Mutations in a nanobody designed against ORF19

The target is ORF19 from Nitrosopumilaceae spindle-shaped virus.

Target sequence: MAKRGLDIMSLIVHLLNQISQYEVGNIDKLPTVKEYKKLFNSLDFDEIDNFLRGCESHISSVQKTEHLVESQKKDICHNVLVLYKMAKPIATKKMKSRLMGDLKQ

Starting nanobody, numbered sequentially along the chain: QVQLVESGGGLVQAGGSLRLSCAASGSTDSIYAMGWYRQAPGKERELVAAISYSGTVTYYADSVKGRFTISRDNAKNTVYLQMNSLKPEDTAVYYCAALTRTSTNLYWGQGTQVTVSS

The two are predicted to dock like this:
């Protein structure tokens, strides 16, 4: 495990699939906001920054996909934005903490 | 190794504007955040604004929100600080810093003086 990299796009797809499975009734519960925040707090700054960037890229890609109807695009992008809005404040706090840590010396 | 060069400082009247630049060179692919700090005489250095390498995450100190804007040039490994509505209390040496994946310490520029006269 010493050189294992986190595949951020796989994480995004996994979380979106959970939401989709909940919406169609295949699972009966999503993680709570606290459980999502615990996940995002476990990421280092590079990982969570890449997660946010992956979310932005995915929204752009979905909006440009010609074979999806507009309601499908809206639903997918909404679900991405839910995850994005939870992760972004955590990323900001991680960046600030790293940049301010050296000033105390 | 990362080298940082600030430019754009100077003397400006209160209410005026300046744009600071910070050009990074060297092992710039290891940078994951850059920040602007300032230090006024007799005061501790403070973080003013910061931006993630992707540009997705930004931070501003309360004292500069709405007046200062940090940005990146995607192609040039350069970070900017646009400073508008300058006040005498913004007078300080402004430092650029980079946080890299390969070091626990920040890389610092030499600083650029900003002086705001009333």
């Amino acid at each position: 495990m010493a050189k294992r990299g986190l595949d951020i796009m796989s994480l995004i797809v996994h979380l979106l699939n959970q939401i989709s499975q909940y919406e169609v009734g295949n699972i009966d519960k999503l993680p709570t906001v606290k459980e999502y925040k615990k996940l995002f707090n476990s990421l280092d700054f590079d990982e969570i920054d890449n997660f946010l960037r992956g979310c932005e890229s995915h929204i752009s890609s979905v909006q440009k996909t010609e074979h999806l109807v507009e309601s499908q695009k809206k639903d997918i992008c909404h679900n991405v934005l839910v995850l994005y809005k939870m992760a972004k404040p955590i990323a900001t706090k991680k960046m600030k903490s790293r940049l301010m840590g050296d000033l105390k010396q | 190794q990362v080298q940082l060069v600030e430019s754009g400082g100077g003397l400006v009247q209160a209410g005026g504007s300046l744009r600071l630049s910070c050009a990074a060179s060297g092992s710039t692919d290891s940078i994951y955040a850059m920040g602007w700090y300032r230090q006024a005489p007799g005061k501790e250095r403070e973080l003013v604004a910061a931006i993630s390498y992707s540009g997705t995450v930004t931070y501003y100190a309360d004292s500069v929100k709405g007046r200062f804007t940090i940005s990146r040039d995607n192609a040039k490994n350069t970070v900017y600080l646009q400073m508008n509505s300058l006040k005498p209390e913004d007078t300080a040496v402004y430092y650029c810093a980079a946080l890299t994946r390969t070091s626990t310490n920040l890389y610092w520029g030499q600083g650029t003086q900003v002086t705001v006269s009333s």

All structures and effects on binding described here come from computation, not from measurement.

The first mutant, M34T/S54T, is predicted to boost binding and becomes the incumbent, the design on which the next mutant is built. Position 34, in CDR1, makes no steady contact with the target as either residue. In CDR2, T54 keeps the serine's hydrogen bond to target D49 and now rests against that residue instead of R53. Threonine adds a methyl group while preserving the hydroxyl, which may improve the fit, but the gain cannot be assigned to either mutation alone.

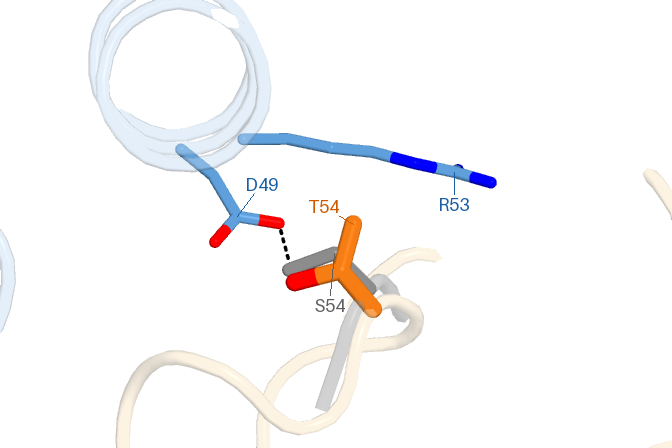
S54T beside target D49 and R53, with the old side chain in gray, the new one in orange and target residues in blue. Here and below, any dashes link polar atoms that lie close in one sampled model; only those that persist from model to model count as bonds in the text.

With T54D, predicted affinity falls, and T54 stays. The aspartate forms a salt bridge with target R53, but it also puts a negative charge next to target D49, where the threonine offered a hydrogen bond. Binder S52 loses its own hydrogen bond to D49. Repulsion and lost bonds probably outweigh the new ion pair.

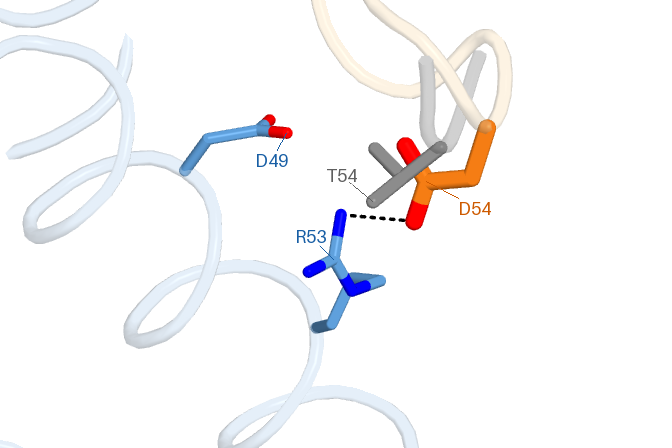
T54D with target D49 and R53.

A50Y, in CDR2, is predicted to diminish binding sharply and is discarded. The alanine lies against target M95. The mutant yields no reliable bound structure, so its contacts cannot be read, though a plausible inference is that the ring is too large for this space.

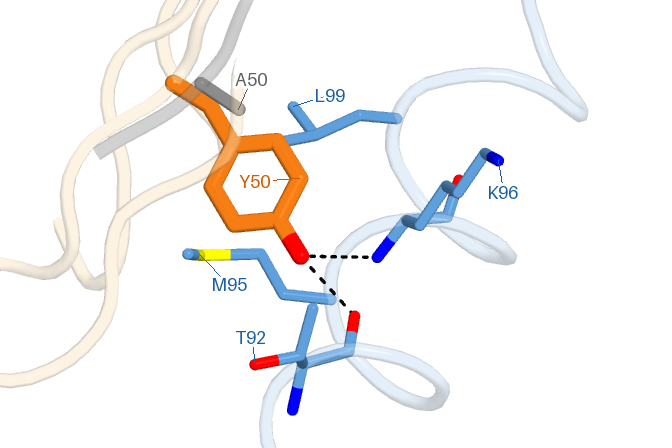
A50Y with target T92, M95, K96 and L99.

The modelled interaction gets weaker with G35L/Y59V, and neither mutation is kept. In CDR1, L35 presses against target L99, which the glycine only grazed. In CDR2, V59 retains the tyrosine's contact with target K96 and exchanges T92 for M95. Although binder Y32 and T56 gain contacts, A33 leaves target M95, framework Y37 loses its hydrogen bond to the backbone of target L99, and framework R45 leaves target L103. The added bulk at 35 may displace this part of the interface, but the two mutations are not tested separately.

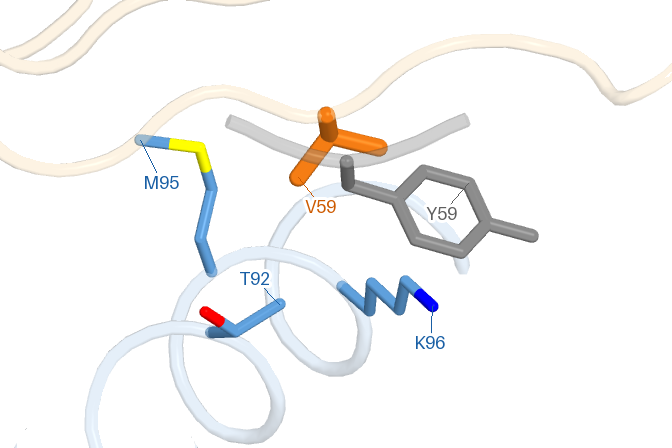
Y59V with target T92, M95 and K96.

A50L lowers predicted affinity, so the incumbent stands. Leucine reaches target K96 and L99 as well as M95, but its neighbours rearrange. Among the changes, binder A33 loses M95, S52 moves from target F45 to M95, and Y32 loses a hydrogen bond to target R98. Taken with the tyrosine result, this suggests that a small residue at 50 lets the surrounding side chains sit properly.

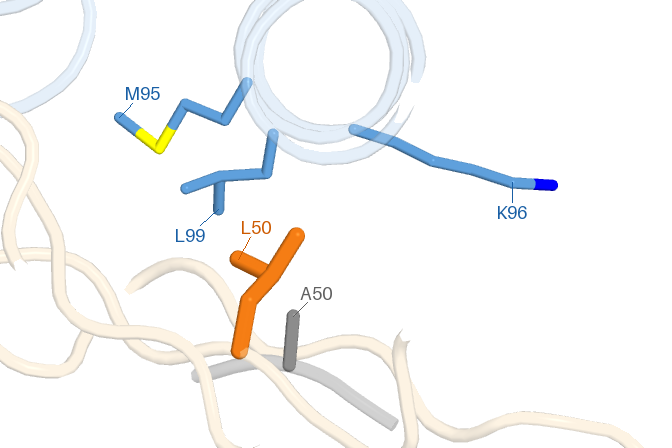
A50L with target M95, K96 and L99.

T56I, in CDR2, is predicted to boost binding and gives a new incumbent. The threonine touched target L52 and Y84 and made a backbone hydrogen bond to K88. Isoleucine gives up the latter two interactions and lies across target L52, R53 and E56. A larger nonpolar side chain probably suits this patch because it can cover both the leucine and the aliphatic stems of the charged residues.

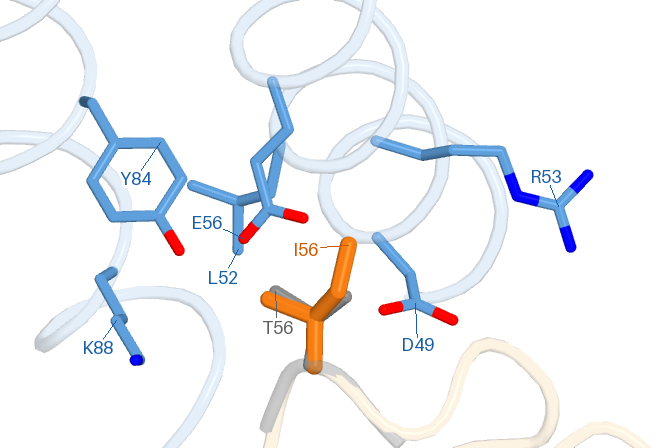
T56I with target D49, L52, R53, E56, Y84 and K88.

Predicted affinity falls steeply with T54V, which is dropped. Valine has nearly the shape of threonine and still touches target D49 and R53, but it cannot hydrogen-bond to D49. Binder L47 also loses contact with target L99. This close comparison points to the hydroxyl as the valuable feature, since a methyl in its place covers the carboxylate without offering it a partner.

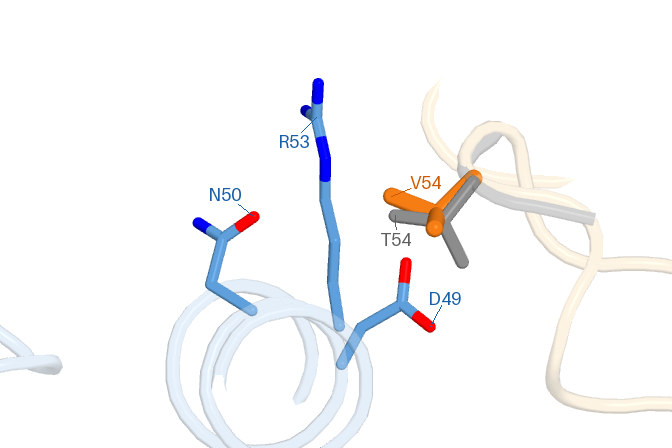
T54V with target D49, N50 and R53.

A33F, in CDR1, leaves the modelled interaction about as strong as before and is not adopted. The alanine touches only target M95, whereas the ring also reaches F45, R98 and L99. Binder Y32 and T58 gain hydrogen bonds, but S52 loses its bond to target D49 and L47 parts from target L99. The gains and losses appear to cancel.

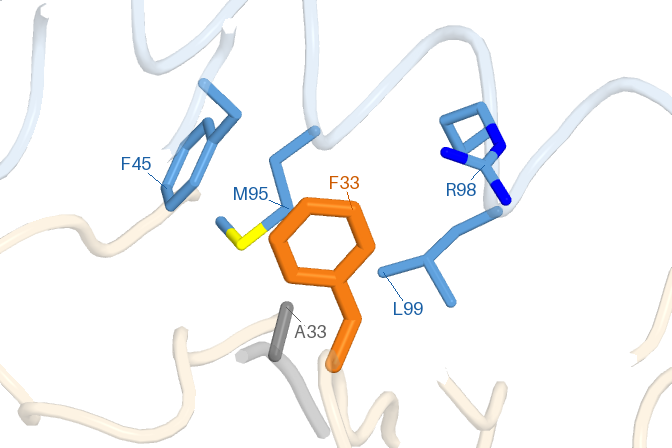
A33F with target F45, M95, R98 and L99.

Y59F makes essentially no difference to predicted affinity, and the tyrosine remains. Either ring lies against target K96, so the hydroxyl seems dispensable here.

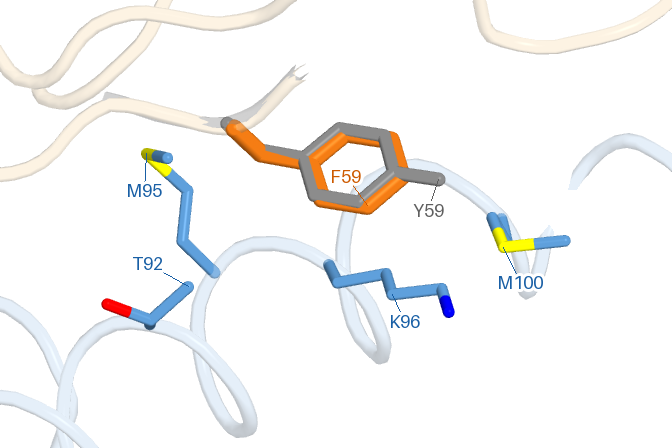
Y59F with target T92, M95, K96 and M100.

With T58L, in CDR2, the modelled interaction gets much weaker, and the mutation is set aside. The threonine only brushes target T92 and M95. Leucine contacts target F45 and A91 and makes a backbone hydrogen bond to T92, but binder A33 and A50 both lose M95, and V57 loses F45. Accommodating the leucine may shift the loop at the expense of the contacts around M95.

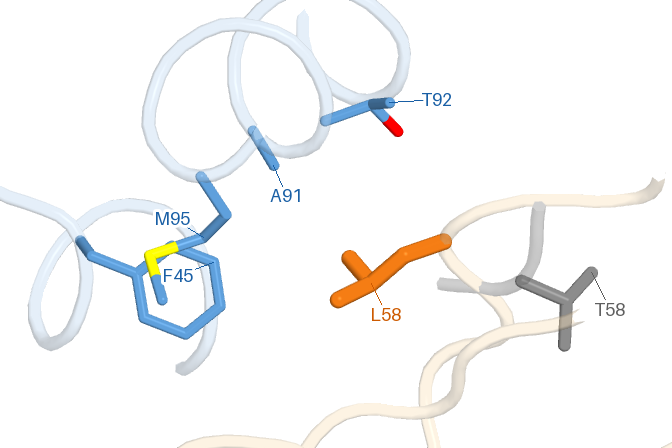
T58L with target F45, A91, T92 and M95.

T34Y/Y59D is predicted to leave binding roughly unchanged and is not carried forward. Position 34 has only a glancing contact with target L99, before and after. D59 touches target T92 and replaces the ring's contact with K96 by a salt bridge. Ion pairs near solvent often repay little more than the cost of removing water, which may apply here, although the mutation at 34 could mask an effect.

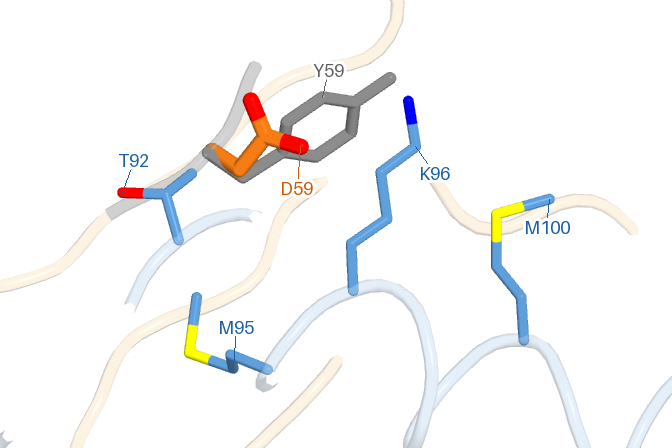
Y59D with target T92, M95, K96 and M100.

Predicted affinity holds about level with Y53W, in CDR2, so the incumbent is retained. The tyrosine hydrogen-bonds to target D46 and N50, while the tryptophan leans on R53 instead. Binder L106 also loses its backbone hydrogen bond to target D102. Contact with the broad indole ring may compensate for the missing polar interactions.

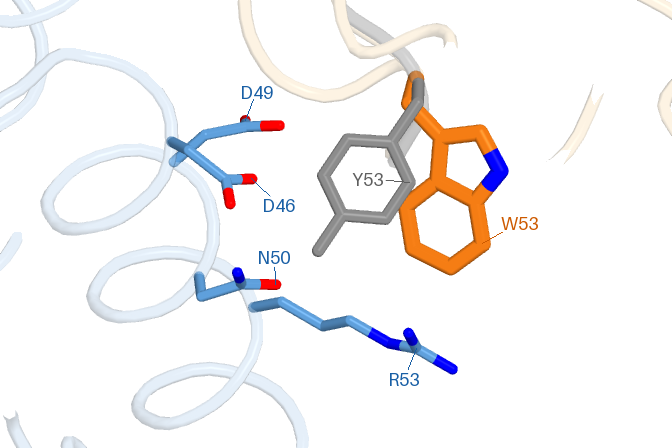
Y53W with target D46, D49, N50 and R53.

L106K, in CDR3, has little effect on the modelled interaction and is not kept. The leucine contacts target D102 and bonds to it through the backbone. Lysine instead touches target L99 and hydrogen-bonds to the backbone of target L99 and G101, while binder R45 loses target L103. No salt bridge to D102 appears, and one set of contacts seems simply to replace another.

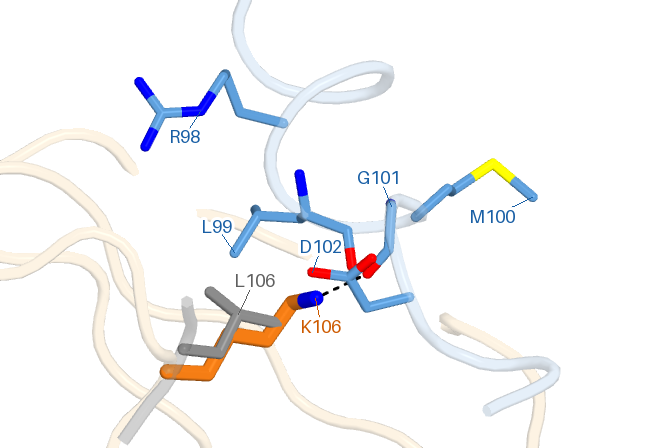
L106K with target R98, L99, M100, G101 and D102.

Y53P is predicted to diminish binding, and Y53 stays. Proline gives up the hydrogen bonds to target D46 and N50 and only skims F45 and D49. Unlike tryptophan, it offers little surface in return, and its constrained backbone may also suit the loop poorly.

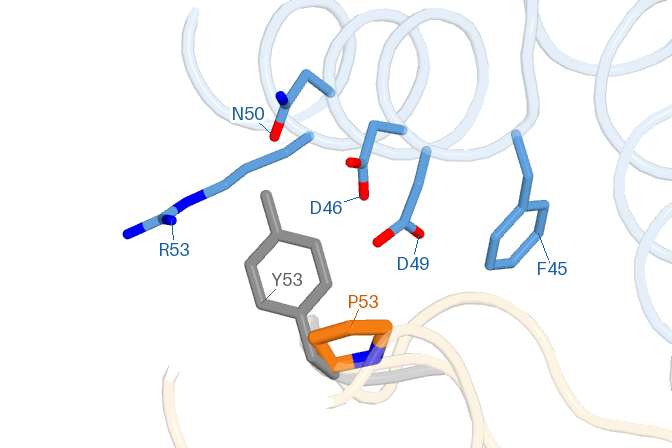
Y53P with target F45, D46, D49, N50 and R53.

With Y32S, in CDR1, predicted affinity rises, and this mutant becomes the incumbent. Serine keeps the contact with target F45 and hydrogen-bonds to D46, whereas the tyrosine bonded to R98. Binder Y59 gains target M100, and V57 loses F45. A short hydroxyl side chain may meet the carboxylate with less crowding, though the contacts alone do not settle why the exchange helps.

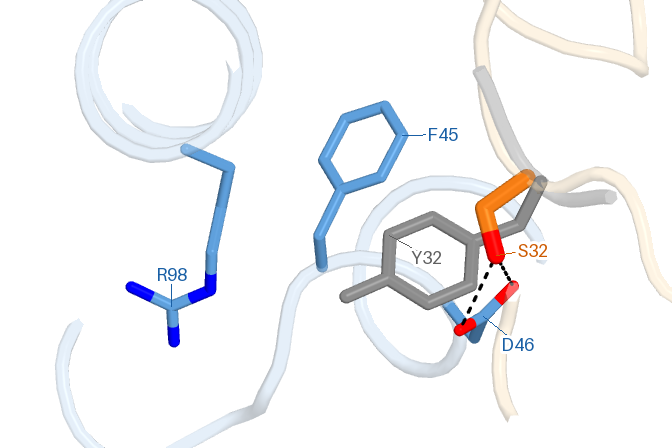
Y32S with target F45, D46 and R98.

L99D/N105A, both in CDR3, leaves predicted affinity much the same and is not adopted. Binder D99 keeps the leucine's contact with target R98 and adds a salt bridge, while position 105 stays at the fringe of target D102. As with the mutant containing Y59D, a new ion pair comes with no evident net gain.

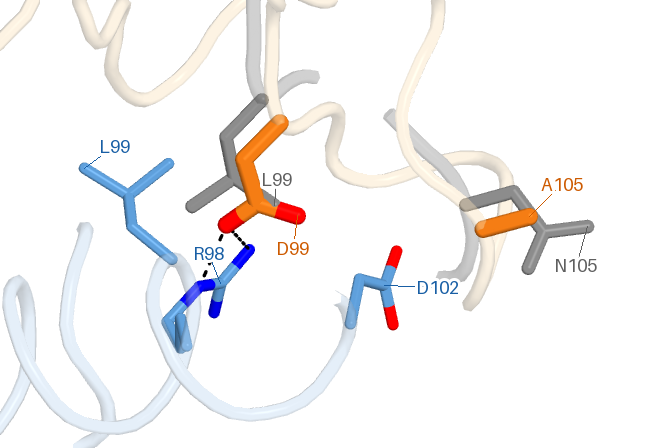
L99D/N105A with target R98, L99 and D102.

The best design overall carries Y32S/M34T/S54T/T56I. Its predicted binding is much stronger than that of the starting nanobody, and its interface is modelled with confidence.

Final sequence: QVQLVESGGGLVQAGGSLRLSCAASGSTDSISATGWYRQAPGKERELVAAISYTGIVTYYADSVKGRFTISRDNAKNTVYLQMNSLKPEDTAVYYCAALTRTSTNLYWGQGTQVTVSS

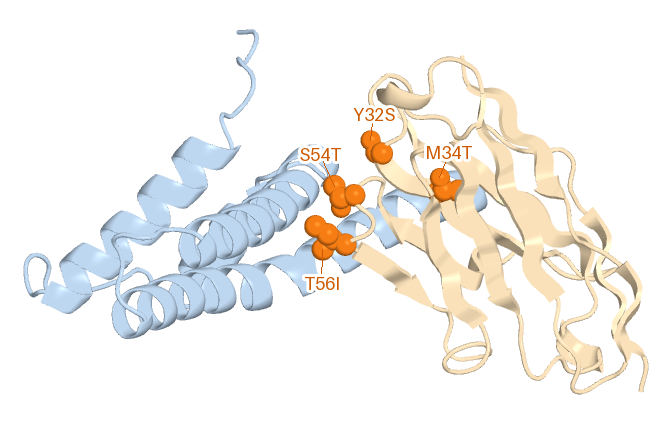
The final complex, with the target in pale blue, the binder in pale orange and the side chains that differ from the start as orange spheres.

The predictions favor a binder that offers hydroxyl groups to the acidic residues on this helical face and fits closely around its nonpolar ones. Target D49 accepts hydrogen bonds from binder S52 and T54, and position 54 does poorly with either a nonpolar or an acidic replacement. Serine is preferred to tyrosine at 32, beside target F45 and D46. Isoleucine is preferred to threonine at 56, over target L52, R53 and E56, and position 53 does better with a large aromatic residue than with proline.

Target M95 is enclosed by binder A33, A50 and V57. Here the predictions favor keeping alanine at 50 and threonine at nearby 58, although 33 tolerates a ring. Framework Y37, R45, L47 and W108 hold target L99, M100 and L103, with CDR3 contacting D46, R98 and D102. Binder positions 59, 99 and 106 accept some variation, but none of the mutants that add a salt bridge improves predicted affinity. The changes to avoid are those that deprive D49 of its hydroxyl partner at 54 or add bulk that unseats the contacts around M95.